The starting design was a 122-residue nanobody against a ribbon-helix-helix domain-containing protein from Pseudomonadota, and it sat with all three CDR loops on a largely helical patch of the target.

Target sequence: MCYVFAGQSPESYDFISRSVRLGGHSTSVRLEAKFWTIIDDIAEKQHMTTGQFLSLLYDEATELHGEVSNFASLLRCSCVMYLSQPADVINTAKHQLRVQAH

Starting nanobody: EVQLVESGGGLVQPGGSLRLSCAASGFSISVYTMAWYRQAPGKGRELVAGIFLSGIPEYADSVKGRFTISRDNAKNTLYLQMNSLRPEDTAVYYCAARFLRGDLREDRYRYWGQGTLVTVSS

Predicted structure:
């Protein structure tokens, strides 16, 4: 059972750069392949291209902070936040069911 | 603190119109999937309409053609325009939000408003 961690394909964490339009400029964004897979899935489920999705996130971050100094880090952290969201949550219904089970 | 606050509910006659608003604070709706749910007395909550980050809407069959969901990201507000209202539309209407996820199923929403009552009655 020592195959899970070290058995990852190296391609899954190879860096991939994509050219995207951010703030009116063509910009190169470099991320590990696994993060691109997550980002592409988010965009598809939101009915937009990956470029449109990245542009949306960039514009939102710029509006909030005035500038974006490390967009790649923002994207990685956003992927982690997305994946770590509770699978919940209609808190009231789930809470009431658990209380009733006692 | 994250809040969603619905308003615009009230009593209206059949065939009438109402516009619901959901003001969000503590987060930007532009990166959230937003939805309206409703719950009639003695019933479960049901999806009324959702809107993706792209702006593409989805509607329950029972309201299609009568209701319009929209968002104004600059005002951080979600709207539901309800036309040709019927007694069956009587319910508490809830605004809901989730970060980035594209499914609209009820059990996947992180944040919920307190609701606004819509009563359609002569």
């Amino acid at each position: 059972m020592c195959y899970v961690f070290a058995g990852q394909s190296p391609e899954s964490y190879d860096f991939i750069s994509r050219s995207v339009r951010l703030g009116g400029h063509s910009t190169s964004v470099r991320l590990e392949a696994k993060f691109w897979t997550i980002i592409d899935d988010i965009a598809e489920k939101q009915h937009m291209t990956t470029g449109q999705f990245l542009s949306l996130l960039y514009d939102e971050a710029t509006e909030l902070h005035g500038e974006v100094s490390n967009f790649a880090s923002l994207l990685r952290c956003s992927c982690v936040m997305y994946l770590s969201q509770p699978a919940d949550v209609i808190n009231t219904a789930k809470h009431q069911l658990r209380v009733q089970a006692h | 603190e994250v809040q969603l606050v619905e308003s615009g509910g009230g009593l209206v006659q059949p065939g009438g119109s109402l516009r619901l608003s959901c003001a969000a604070s503590g987060f930007s709706i532009s990166v959230y999937t937003m939805a309206w749910y409703r719950q009639a007395p003695g019933k479960g909550r049901e999806l009324v309409a959702g809107i993706f980050l792209s702006g593409i809407p989805e509607y329950a069959d029972s309201v299609k053609g009568r209701f319009t969901i929209s968002r104004d990201n600059a005002k951080n507000t979600l709207y539901l325009q309800m036309n040709s209202l019927r007694p069956e539309d009587t319910a508490v209407y809830y605004c809901a939000a989730r970060f980035l996820r594209g499914d609209l199923r009820e059990d996947r929403y992180r944040y919920w408003g307190q609701g606004t009552l819509v009563t359609v009655s002569s």

Numbering runs sequentially along each chain, without an antibody scheme. In CDR1, Ser28 and Ser30 hydrogen-bonded to target Glu60, Val31 lay against Leu57 and Glu60, and Thr33 bonded to Gln46. In CDR2, Phe52, Ser54 and Ile56 gathered around target His47, while Leu53 reached Gln46, Phe53 and Leu56. CDR3 set Phe99 on target Met81, Leu100 among Ile42, Phe53 and Tyr82, and Arg101 along Tyr82.

All structures and binding changes here were computed, with nothing measured at the bench. Each mutant carried one swap in the nanobody and was compared with the parent, meaning the best design up to that point.

## Mutant 1: Leu53→His

Leu53→His in CDR2 was predicted to diminish binding sharply. The leucine had nestled against target Gln46, Phe53 and Leu56, with its backbone hydrogen-bonded to Gln46. The mutant could not be placed reliably on the target, probably because a polar imidazole suits that greasy patch poorly. Leu53 stayed.

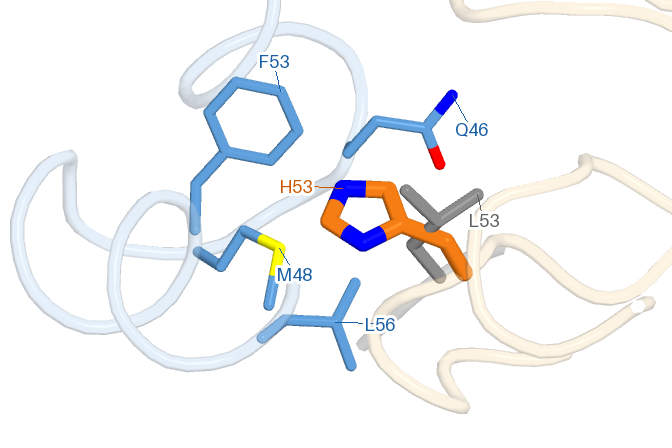
Leu53→His laid onto the parent's pose, with the old side chain in gray, the new one in orange, and target Gln46, Met48, Phe53 and Leu56 in blue. Throughout, dashed lines are the polar contacts of just the one model drawn; only those that persist from model to model count as bonds in the text.

## Mutant 2: Asp107→Ser

With Asp107→Ser in CDR3, computed binding went down. The aspartate had no consistent partner on the target, and the serine only grazed target Ile90 as the nanobody shifted. These contacts do not explain the loss, and the swap was dropped.

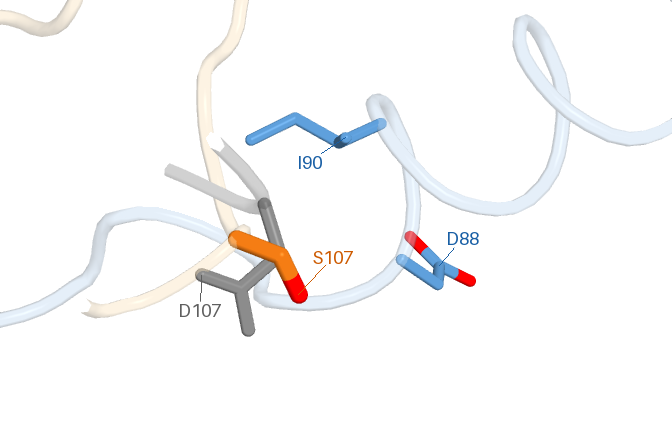
Asp107→Ser with target Asp88 and Ile90.

## Mutant 3: Arg110→Pro

Predicted affinity increased with Arg110→Pro in CDR3. The arginine had merely brushed target Pro86, Asp88 and Val89, and the proline made no lasting contact in the new pose. Proline restricts the backbone, so it may have favored a loop shape that fitted better. This mutant became the parent.

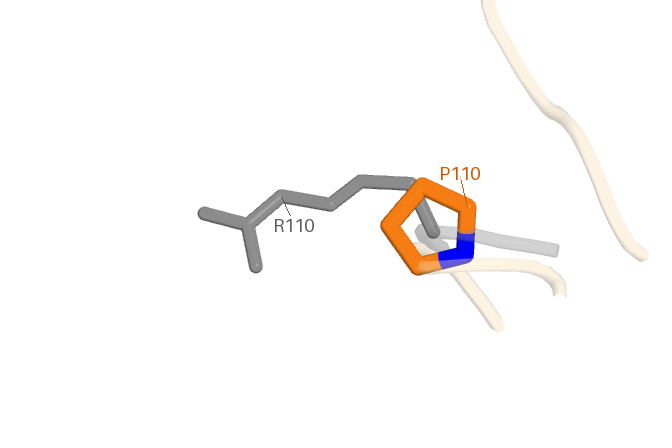
Arg110→Pro, with the previous nanobody laid onto the new pose.

## Mutant 4: Ser28→Met

Ser28→Met in CDR1 left computed binding about the same. A hydrogen bond to target Glu60 gave way to a glancing touch, while the pose shifted and nanobody Arg108 came to rest on target Ala87. Either the bond mattered little or the new contact offset its loss. The parent kept Ser28.

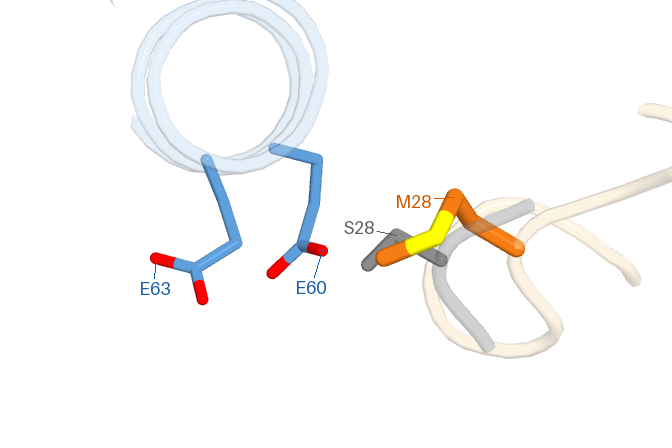
Ser28→Met beside target Glu60 and Glu63.

## Mutant 5: Asp103→Ala

After Asp103→Ala in CDR3, predicted affinity decreased steeply. Neither residue held a steady contact with the target, although the nanobody moved and its Ser30 gained packing against target Glu60. The aspartate may support the loop's own conformation, a role that interface contacts would not reveal. It was retained.

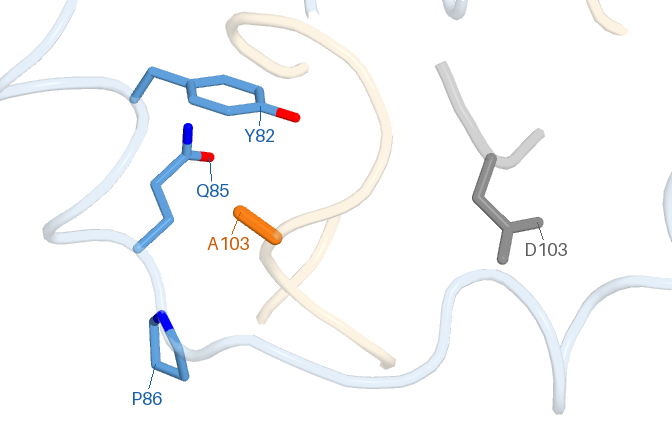
Asp103→Ala near target Tyr82, Gln85 and Pro86, with the parent laid onto the new pose.

## Mutant 6: Arg101→Ser

Arg101→Ser in CDR3 was predicted to diminish binding. The backbone hydrogen bond to target Gln46 survived, but the packing on Tyr82 disappeared, presumably because serine is too short to lie along the ring. In the altered pose, nanobody Arg98 met target Gln85 without making up the difference. Arg101 stayed.

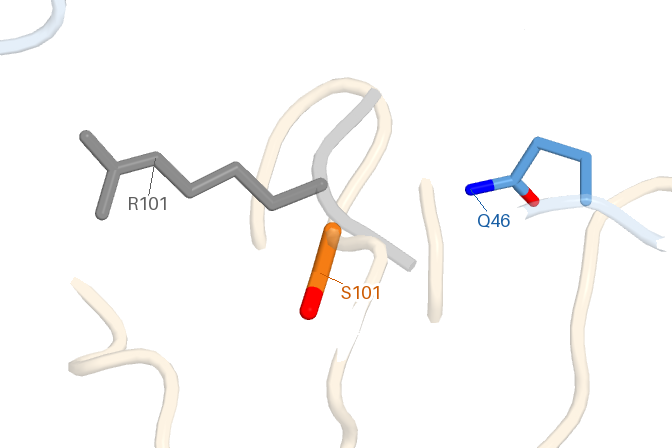
Arg101→Ser and target Gln46, with the parent laid onto the new pose.

## Mutant 7: Ser28→Lys

Predicted affinity was essentially unchanged by Ser28→Lys. The pose adjusted, and in place of serine's hydrogen bond the lysine leaned on target Glu60 and formed a salt bridge with Glu63. Such a pair may barely repay the cost of shedding water and ordering a flexible side chain. The swap was not kept.

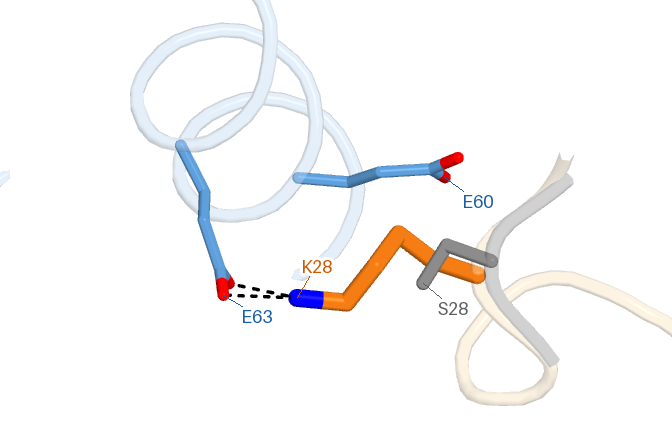
Ser28→Lys with target Glu60 and Glu63.

## Mutant 8: Asp103→Asn

Asp103→Asn sent computed binding far down. Again the pose moved, and again neither residue engaged the target consistently. Asparagine is close to aspartate in size but neutral, so this result and the alanine one together suggest that the negative charge mattered. Asp103 remained.

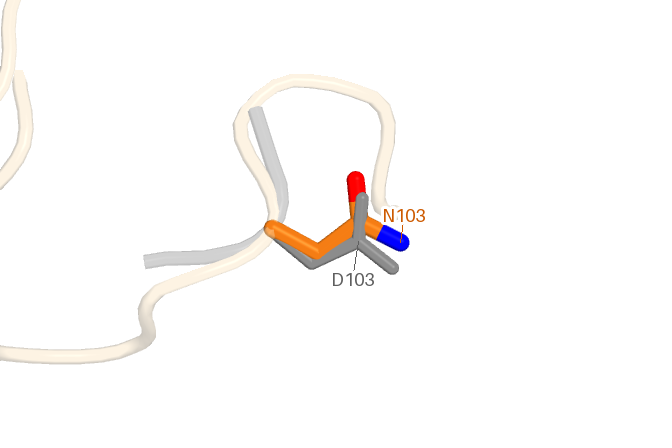
Asp103→Asn, with the parent superimposed on the new pose.

## Mutant 9: Arg101→Leu

With Arg101→Leu, predicted affinity decreased greatly. As with serine, the pose shifted, the backbone bond to target Gln46 held, the contact with Tyr82 vanished, and nanobody Arg98 settled on target Gln85. Hydrophobic bulk apparently could not replace arginine's reach and flat, charged tip. The parent stood.

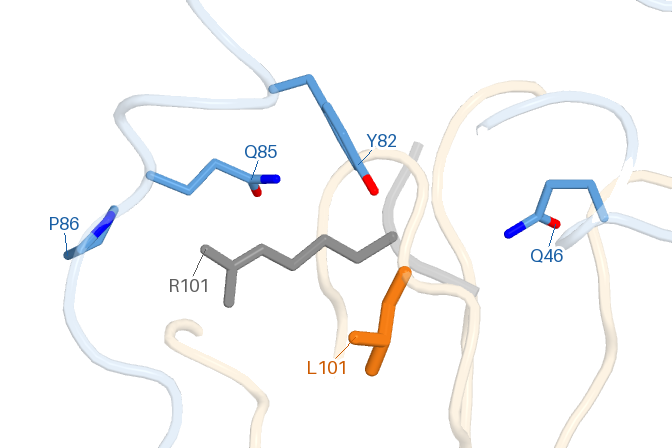
Arg101→Leu among target Gln46, Tyr82, Gln85 and Pro86.

## Mutant 10: Leu100→His

Leu100→His in CDR3 was predicted to diminish binding severely. The leucine had sat among target Ile42, Phe53 and Tyr82 while its backbone bonded to Gln46, and no dependable pose emerged for the mutant. Burying histidine's polar nitrogens in this hydrophobic cluster was the likely problem. Leu100 was kept.

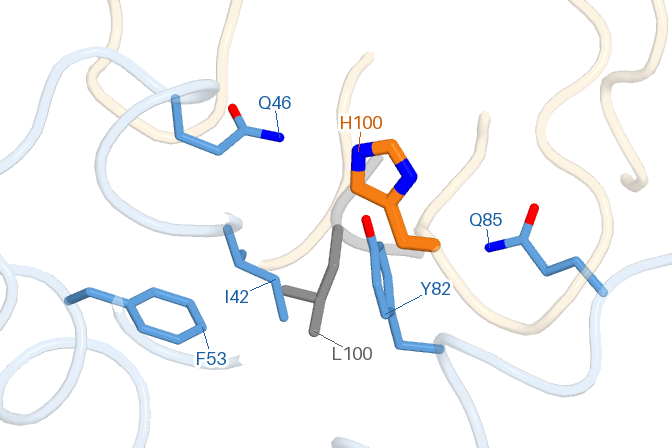
Leu100→His laid onto the parent's pose, with target Ile42, Gln46, Phe53, Tyr82 and Gln85.

## Mutant 11: Ser30→Arg

Computed binding went up with Ser30→Arg in CDR1. The serine had hydrogen-bonded to target Glu60, whereas the arginine lay on Leu56 and formed a salt bridge with Glu63. Its long stem and positive tip plausibly suited a helix with hydrophobic and acidic residues close together. The swap joined Pro110 in the parent.

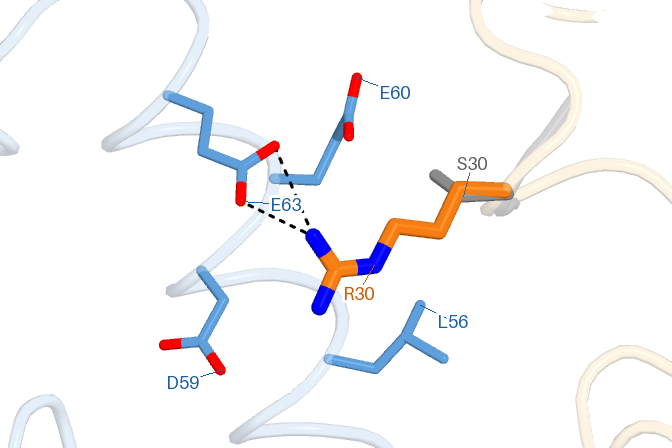
Ser30→Arg by target Leu56, Asp59, Glu60 and Glu63, with the previous nanobody laid onto the new pose.

## Mutant 12: Pro110→Phe

Pro110→Phe brought a large decrease in predicted affinity. In the current parent, the proline rested on target Pro86 and shared a backbone-to-backbone hydrogen bond with Val89. Phenylalanine lay on Gln85 instead, and the pose changed: nanobody Val31 lost target Leu57, and nanobody Phe99 lost target Ser78 and Tyr82. Position 110 thus seemed to influence how the whole nanobody was seated. Proline stayed.

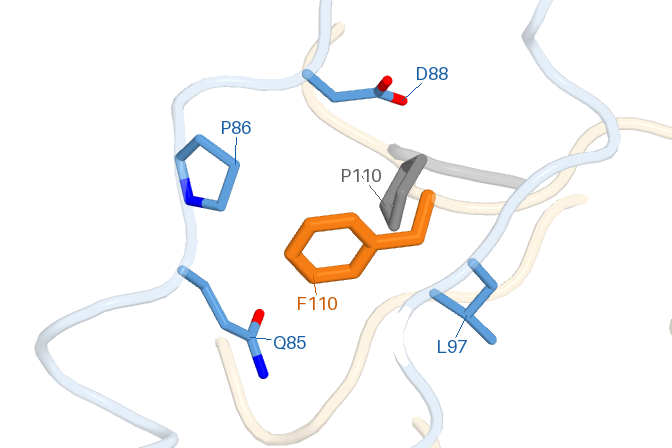
Pro110→Phe near target Gln85, Pro86, Asp88 and Leu97, with the parent laid onto the new pose.

## Mutant 13: Tyr109→Phe

With Tyr109→Phe in CDR3, computed binding went down. The tyrosine's backbone had hydrogen-bonded to target Asp88, but phenylalanine held no stable contact. Asp88 paired with nanobody Arg101 instead, and nanobody Phe99 came off target Ser78. Because the swap removed only a side-chain hydroxyl, the backbone bond was probably lost indirectly, through a change in the loop. Tyr109 was retained.

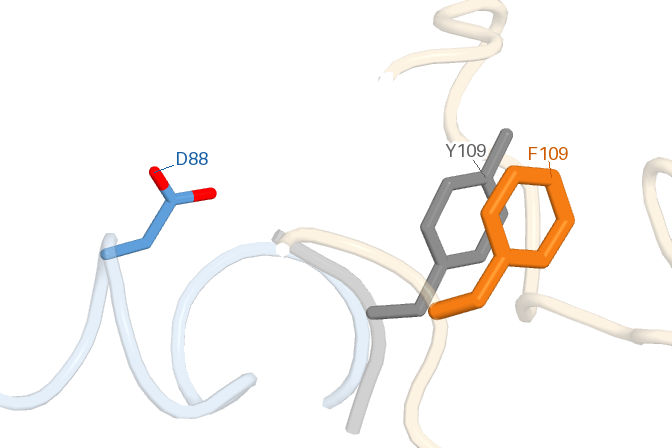
Tyr109→Phe next to target Asp88.

## Mutant 14: Leu53→His

Leu53→His, now made on the parent carrying Arg30 and Pro110, was again predicted to diminish binding sharply. Leucine still contacted target Gln46, Phe53 and Leu56, and the histidine version again had no trustworthy placement. The gains elsewhere apparently could not compensate, so Leu53 remained.

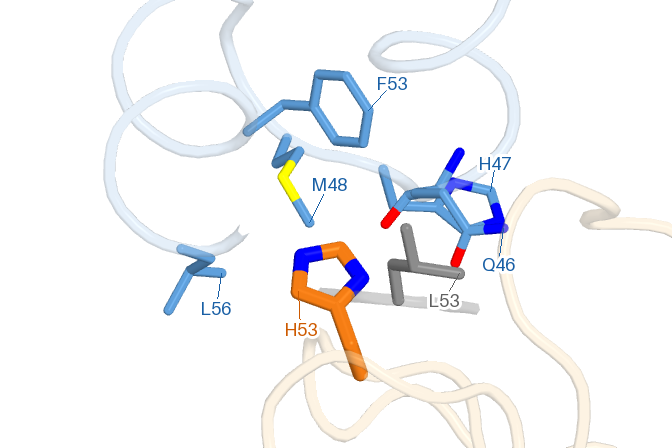
Leu53→His with target Gln46, His47, Met48, Phe53 and Leu56.

## Mutant 15: Arg98→Gln

Arg98→Gln in CDR3 was predicted to boost binding. Both residues only skimmed target Gln85, but nanobody Arg101 now packed against Gln85 and hydrogen-bonded to its backbone, while nanobody Phe52 lost touch with target Gln46. A smaller, neutral neighbor may have let Arg101 settle more closely. The swap was carried forward.

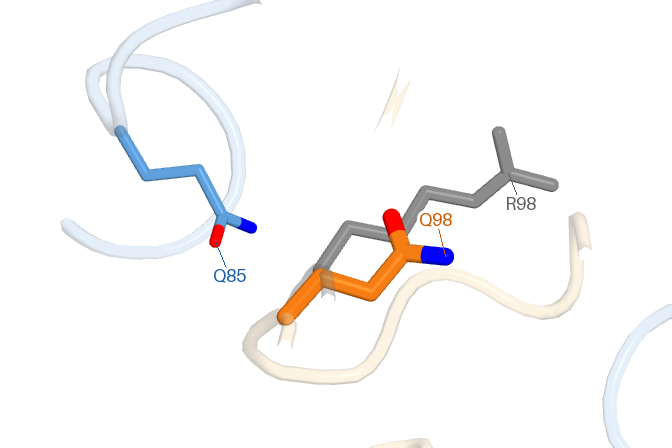
Arg98→Gln beside target Gln85.

## Mutant 16: Asp107→Tyr

Computed binding held roughly level with Asp107→Tyr. The aspartate had by now come within grazing distance of target Ala87 and Asp88; tyrosine brushed only Ala87, and nanobody Phe52 regained target Gln46. The charge seemed dispensable in this parent, though the contacts leave open why serine had fared worse in the starting design. Asp107 stayed.

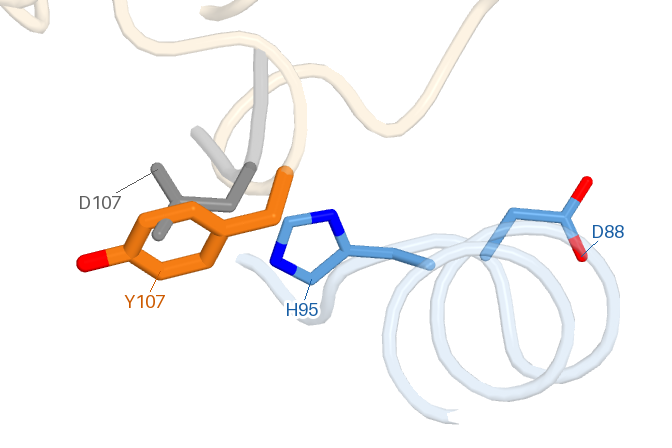
Asp107→Tyr with target Asp88 and His95.

## Mutant 17: Ser28→Gly

Ser28→Gly made no real difference to predicted affinity. Glycine gave up the hydrogen bond to target Glu60 and kept only a faint contact there. Alongside the methionine and lysine results, this suggested that the bond contributed little. The parent was unchanged.

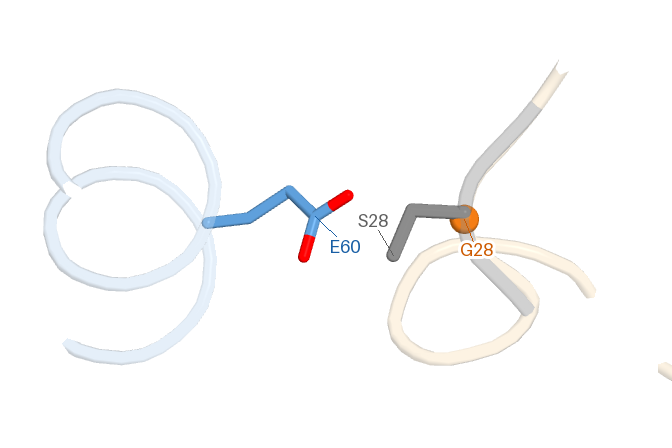
Ser28→Gly next to target Glu60.

## The best design and what the predictions favor

The best design overall combined Ser30→Arg, Arg98→Gln and Arg110→Pro. Its computed binding ranked far above that of the starting design, and its interface was modelled with confidence.

Final nanobody: EVQLVESGGGLVQPGGSLRLSCAASGFSIRVYTMAWYRQAPGKGRELVAGIFLSGIPEYADSVKGRFTISRDNAKNTLYLQMNSLRPEDTAVYYCAAQFLRGDLREDRYPYWGQGTLVTVSS

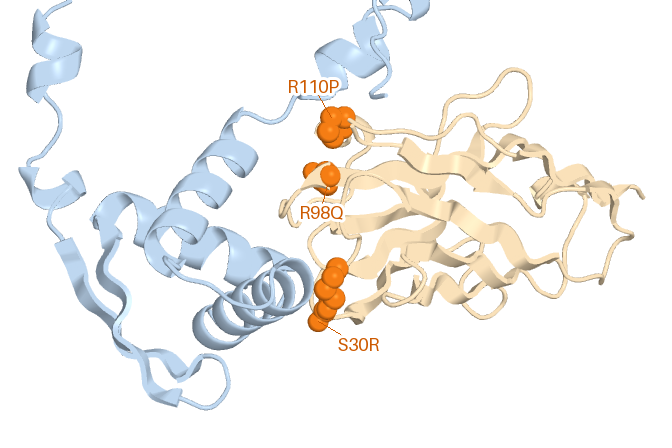
The whole final complex, with the target in pale blue, the nanobody in pale orange, and the side chains that differ from the start as orange spheres.

The predictions favor hydrophobic side chains at nanobody positions 53 and 100, where leucines covered target Ile42, Phe53, Leu56 and Tyr82. Beside them, target Gln46 was a hydrogen-bonding hub for nanobody Thr33, Ser54 and the backbones of residues 53, 100 and 101. Nanobody Val31, Phe52, Ile56 and Phe99 added packing, but were never varied.

Around that core, the preferred binder has Arg101 lying along target Tyr82 and Gln85, a neutral glutamine at 98, and proline at 110 against target Pro86. Arginine is also favored at 30, where its packing on target Leu56 persisted in the final complex although the salt bridge did not. Position 28 appears permissive.

The swaps to avoid, going by computed binding, are histidine in place of either core leucine, a shorter uncharged residue at 101, and a bulky ring at 110. The predictions also favor keeping the carboxylate of Asp103 and the hydroxyl of Tyr109, and avoiding serine at 107: these CDR3 side chains appeared to matter even with little direct contact with the target.